User: How does a binder grip a site made mostly of loops, where greasy and aromatic side chains lie among polar backbone groups? My target is a DUF3750 domain-containing protein from Cyanobacteriota, and my starting design is a 69-residue minibinder.

Target: METVVELRAAKIPFIGFIAVHYWYVIIRGKQKDRWEVWQTQSLSQDSWGHLHKNLMPSENGVGNGASWCETIWTDTLGNKLAETIENSPIIYPYNYSYRYFPGPNSNTYVKWILKQANCDYRLSIKGIGQHY

Starting design: DVEARALEILREMARELRELNPDVNDPQFRAQLRELFRGMRPYYKNPEIARAAREALRLLSEKSGTPFF

Expert: It has to cover the nonpolar surface without crowding it or leaving buried polar groups unpaired. Here, binder helix 1 runs past the target's Phe17, Ile18, Phe101, Ile125, Ile128 and His131, while helix 2 meets its Phe14, Ile15, Phe17, Tyr100 and Phe101. Every structure and every gain, loss or unchanged result here is computed rather than measured. Each edit is made on the best design so far, called the parent.

User: What does L33I do in helix 2?

Expert: Predicted affinity is about the same. The binder's Leu33 rests against the target's Ile15, and isoleucine keeps that contact, suggesting that either branching pattern fits. The parent keeps leucine.

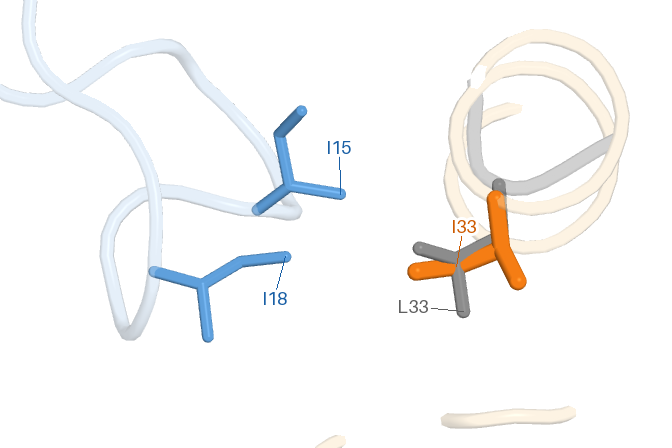
L33I beside target Ile15 and Ile18, with the old side chain in gray, the new one in orange and target residues in blue. The close-ups each come from a single predicted structure, whose polar contacts are dashed; a bond that most other predictions lack is treated as absent in the text.

User: And E12V, in helix 1?

Expert: It is predicted to bind about as well as the parent, and is not kept. The binder's Glu12 lies against target Ile125, whereas the shorter valine only grazes Ile18 and Ile125. Trading the charge for a small nonpolar group seems to bring no net benefit.

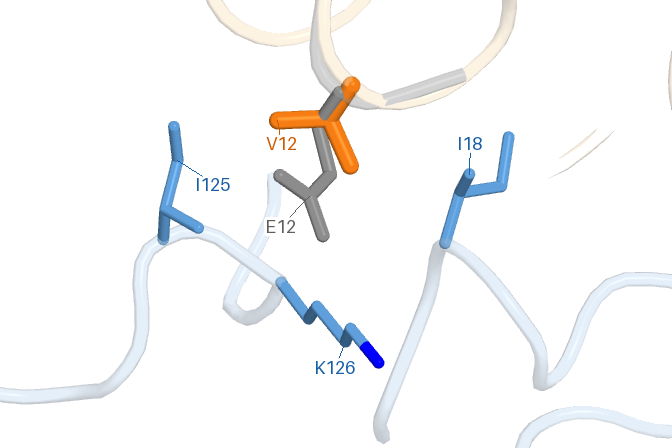
E12V with target Ile18, Ile125 and Lys126.

User: What happens with M40G?

Expert: This edit is predicted to weaken binding, so Met40 stays in helix 2, where it contacts the target's Phe101. The variant cannot be placed reliably, but glycine removes the side chain and tends to destabilize helices, and either effect could matter.

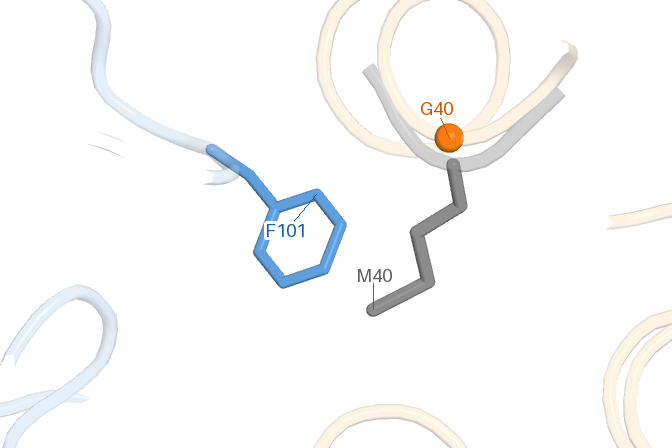
M40G laid onto the parent's pose, beside target Phe101.

User: How about F29W?

Expert: Predicted binding is essentially unchanged. Phe29, in binder helix 2, touches the rings of target Phe14 and Phe17. The tryptophan design has an uncertain pose, so I cannot say whether the larger ring does likewise. Phenylalanine remains.

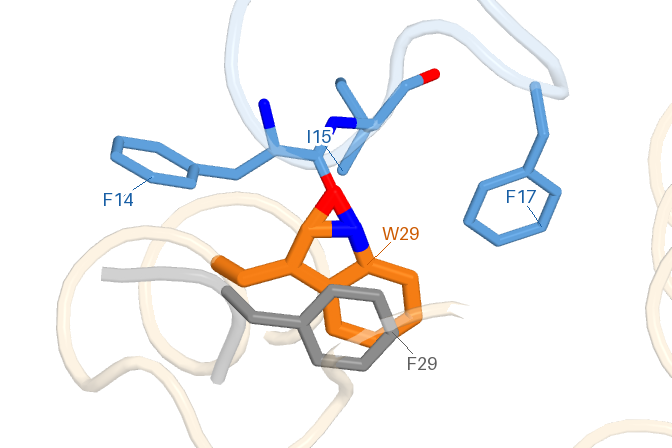
F29W with target Phe14, Ile15 and Phe17.

User: What about L17A?

Expert: The design is predicted to bind much like the parent, which stays as it is. The binder's Leu17 reaches from helix 1 to the target's Phe17, and alanine makes no lasting contact. The binder's Leu20 and Phe29 also cover that ring, which may cushion the loss.

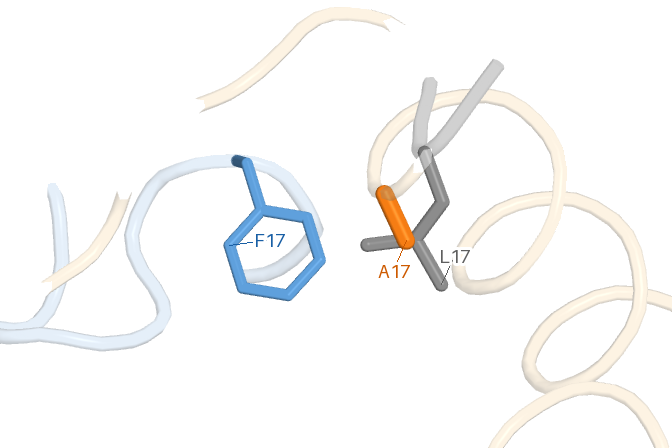
L17A next to target Phe17.

User: Does V2P change anything?

Expert: It leaves predicted affinity about level and is not carried forward. The binder's Val2 sits against target Phe101 and Pro102, which proline only brushes. Proline is often tolerated at the start of a helix, as this position is.

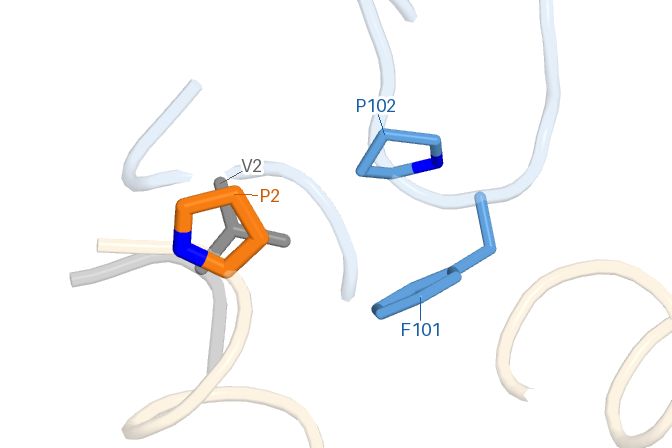
V2P with target Phe101 and Pro102.

User: And its neighbor, D1N?

Expert: No real change in binding is predicted, so Asp1 stays. At the binder's N-terminus, it makes only glancing contact with target His131. The asparagine design's placement is unresolved, but the negative charge appears to matter little.

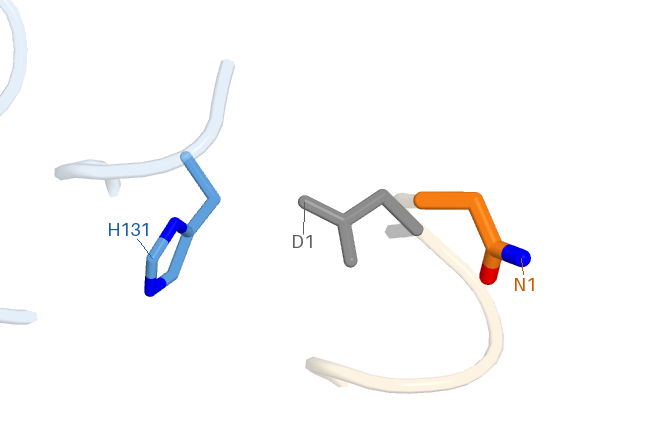
D1N near target His131.

User: What does E8F do?

Expert: Predicted affinity hardly moves. Both glutamate and phenylalanine lean from helix 1 onto target Ile125, so the ring finds no new partner. Elsewhere, the binder's Gln32 loses its hydrogen bond to the backbone of target Pro13, which might offset any benefit. The parent retains Glu8.

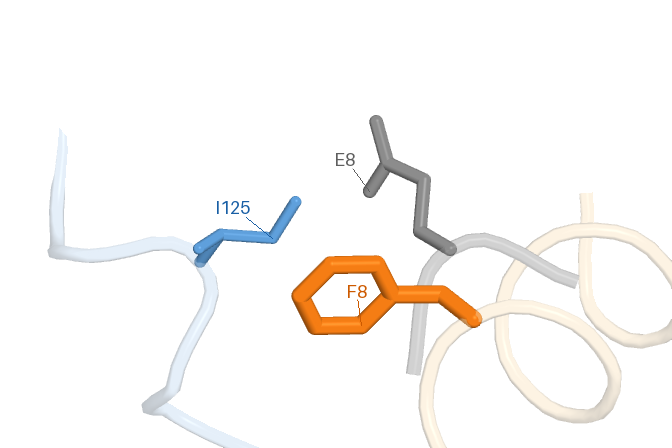
E8F beside target Ile125.

User: How does L7A fare?

Expert: It is predicted to strengthen binding, and this design becomes the parent. Neither leucine nor alanine at this helix 1 position touches the target consistently, so the contacts do not explain the gain.

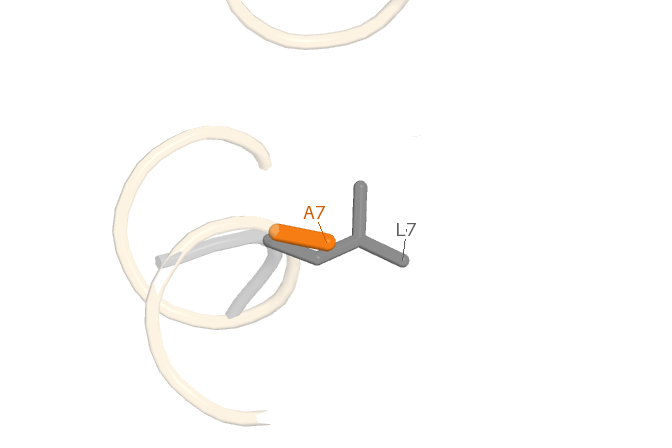
L7A, with no target residue close enough to be drawn.

User: What about A6H?

Expert: Predicted affinity is far lower, and the edit is dropped. The binder's Ala6 sets its methyl group against target Phe101. There is no dependable pose for the histidine design, but a larger, more polar side chain probably does not fit between helix 1 and that ring.

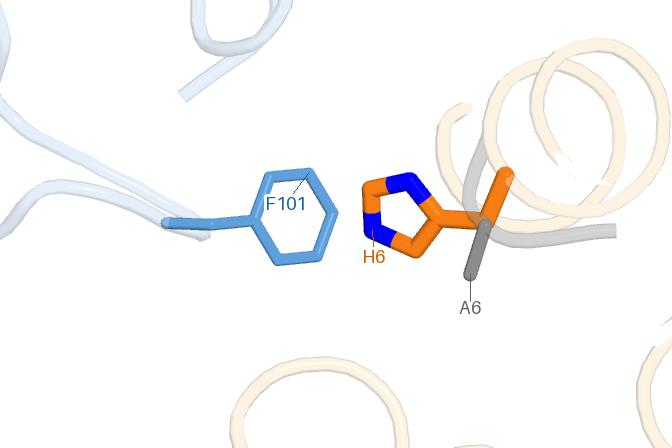
A6H beside target Phe101.

User: And I9Y?

Expert: This design is predicted to bind far better and becomes the parent, carrying L7A+I9Y. In helix 1, Ile9 contacts target Phe101 and Ile128. Tyrosine gives up Phe101, lies against Ile18, Ile125 and Ile128, and hydrogen bonds to the backbone of Ile18. It plausibly suits the site by bridging two target loops, with a ring for the isoleucines and a hydroxyl for the backbone.

Other contacts shift too. The binder's Asp1 gains a backbone-to-backbone hydrogen bond with target His131, its Glu16 reaches target Ile18, and its Pro22 meets target Phe17, which its Met13 no longer touches.

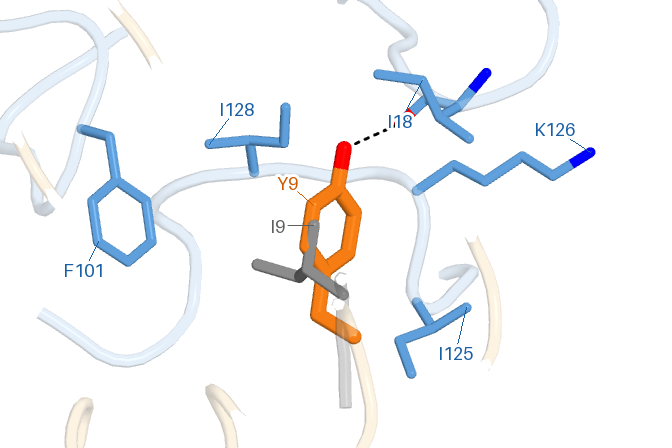
I9Y among target Ile18, Phe101, Ile125, Lys126 and Ile128.

User: What happens with L36W?

Expert: It is predicted to weaken binding sharply, so leucine stays. Leu36, in binder helix 2, nestles against target Tyr100 and Phe101. The variant has no trustworthy pose, though a reasonable inference is that tryptophan is too bulky for a space that leucine already fills.

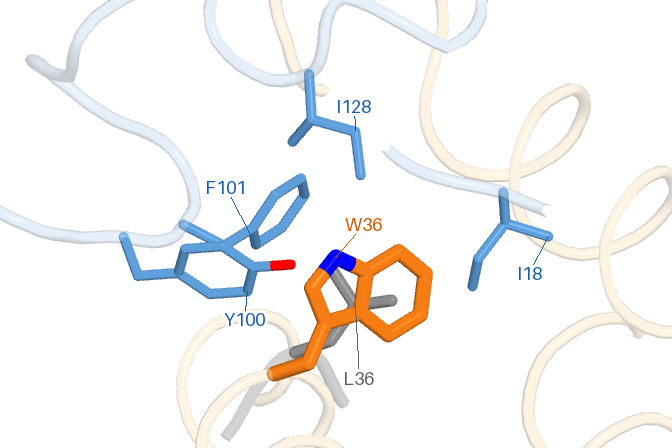
L36W with target Ile18, Tyr100, Phe101 and Ile128.

User: How about M13F?

Expert: Predicted affinity is lower, and the parent keeps methionine. From helix 1, Met13 touches target Ile18. Phenylalanine touches both Phe17 and Ile18, but the binder's Glu16 loses its own contact with Ile18. The rigid ring may disturb a fit that flexible methionine allows.

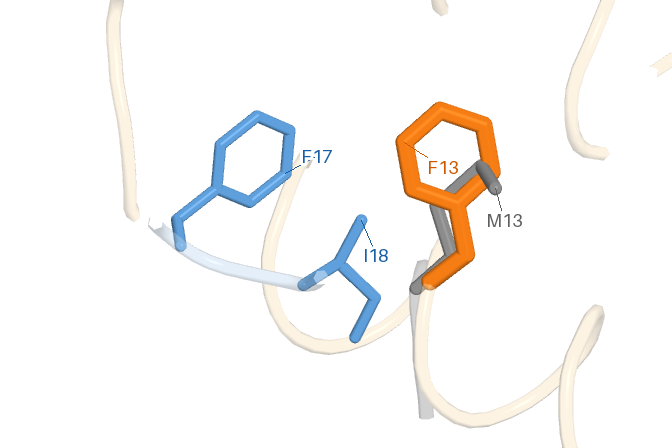
M13F beside target Phe17 and Ile18.

User: What does Y9M do?

Expert: The design is predicted to bind far worse and is set aside. Its pose is uncertain, but methionine has neither the ring that the binder's Tyr9 lays against the target's isoleucines nor a hydroxyl for the Ile18 backbone. A long nonpolar chain seems insufficient.

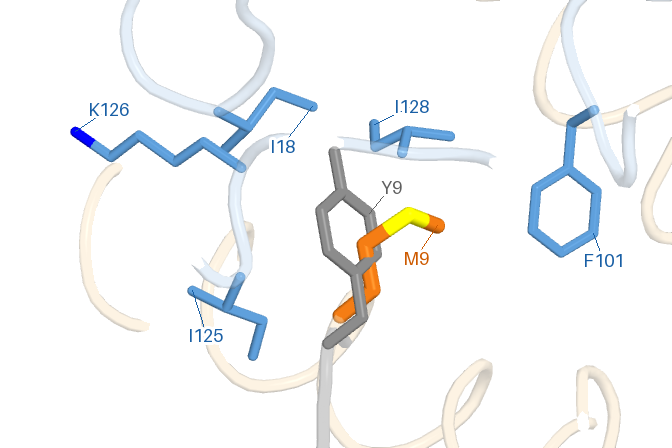
Y9M with target Ile18, Phe101, Ile125, Lys126 and Ile128.

User: And L10K?

Expert: Predicted affinity falls steeply, so Leu10 remains. This helix 1 residue has no persistent target contact, and the variant cannot be positioned with confidence, so the contacts offer no explanation. Leucine may support the binder's own core, where a charge would be costly.

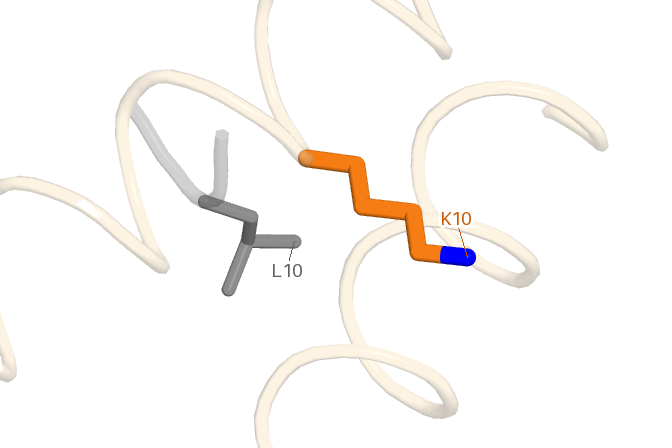
L10K laid onto the parent's pose, with no target residue near enough to be drawn.

User: What about Y9V?

Expert: This edit is predicted to weaken binding greatly, and tyrosine stays. No reliable pose emerges, but valine is probably too short to span target Ile18, Ile125 and Ile128 as the binder's Tyr9 does, and its side chain cannot hydrogen bond.

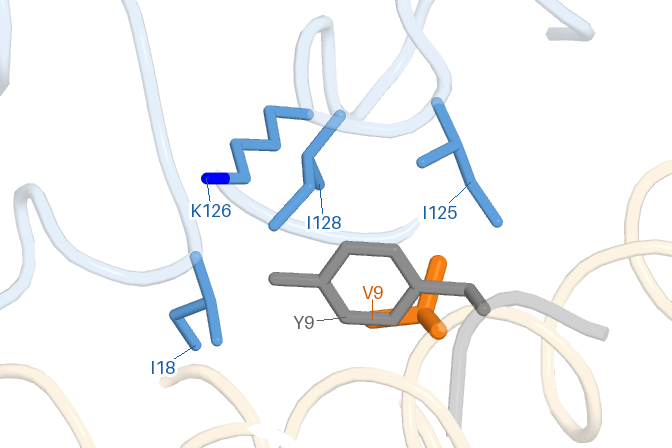
Y9V with target Ile18, Ile125, Lys126 and Ile128.

User: How does E12F fare?

Expert: Predicted affinity is far higher, making this design the parent. Where the binder's Glu12 rests on target Ile125, phenylalanine spreads across Ile18, Ile125 and Lys126. The gain comes even though binder Tyr9 stops packing against Ile18, while keeping its hydrogen bond, and binder Glu16 loses a salt bridge to Lys126.

Valine here makes little difference, so the ring's reach and area probably matter more than removing the charge. That comparison is imperfect, because the valine design lacks Ala7 and Tyr9.

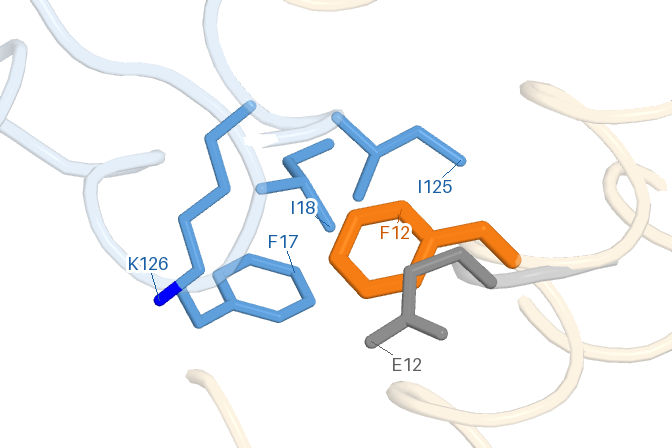
E12F among target Phe17, Ile18, Ile125 and Lys126.

User: And Y9Q?

Expert: It is predicted to bind far worse and is not kept. The binder's Tyr9 hydrogen bonds to the backbone of target Ile18 and lies against Ile125 and Ile128. Glutamine instead bonds to the backbone of Ile125 and touches Phe101 and Ile128, losing the link to Ile18. Together with isoleucine, methionine and valine, this suggests that the position needs tyrosine's ring, its particular hydrogen bond, or both.

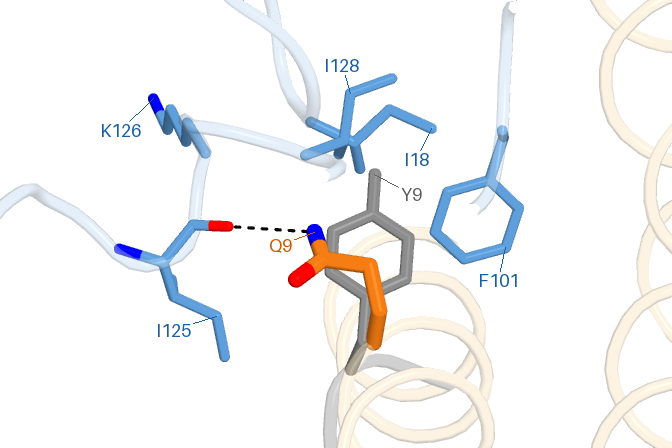
Y9Q with target Ile18, Phe101, Ile125, Lys126 and Ile128.

User: Which design is best overall?

Expert: The one carrying L7A+I9Y+E12F. It is predicted to bind far better than the starting design, and its interface is modelled with confidence.

Final design: DVEARAAEYLRFMARELRELNPDVNDPQFRAQLRELFRGMRPYYKNPEIARAAREALRLLSEKSGTPFF

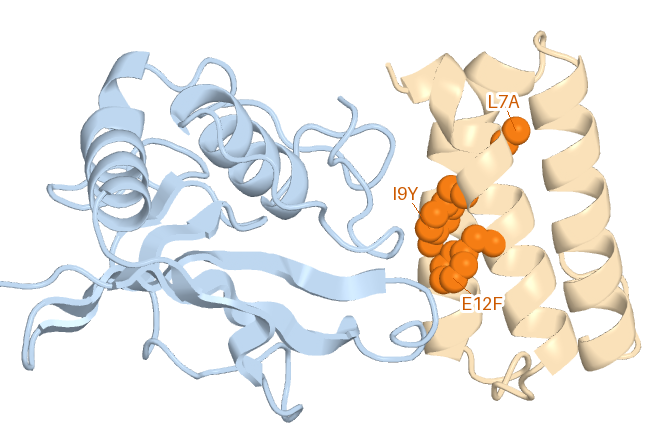
The whole final complex, with the target in pale blue, the binder in pale orange and the side chains of L7A+I9Y+E12F as orange spheres.

User: So what does this target want from a binder?

Expert: The predictions favor aromatic side chains on helix 1 that bridge the target's Ile18 and Ile125 loops: tyrosine at binder position 9, with its hydrogen bond to the target backbone, and phenylalanine at 12. They also prefer methionine to phenylalanine at 13, and alanine to leucine at 7, the latter for no reason visible in the contacts.

Around the target's Phe101, they favor a small residue at binder position 6 and medium-sized nonpolar ones, leucine and methionine, at 36 and 40. The substitutions at binder positions 1, 2, 8, 17, 29 and 33 make little predicted difference. The changes to avoid are added bulk at 6 or 36, glycine at 40, lysine at 10, and an aliphatic side chain or glutamine in place of Tyr9.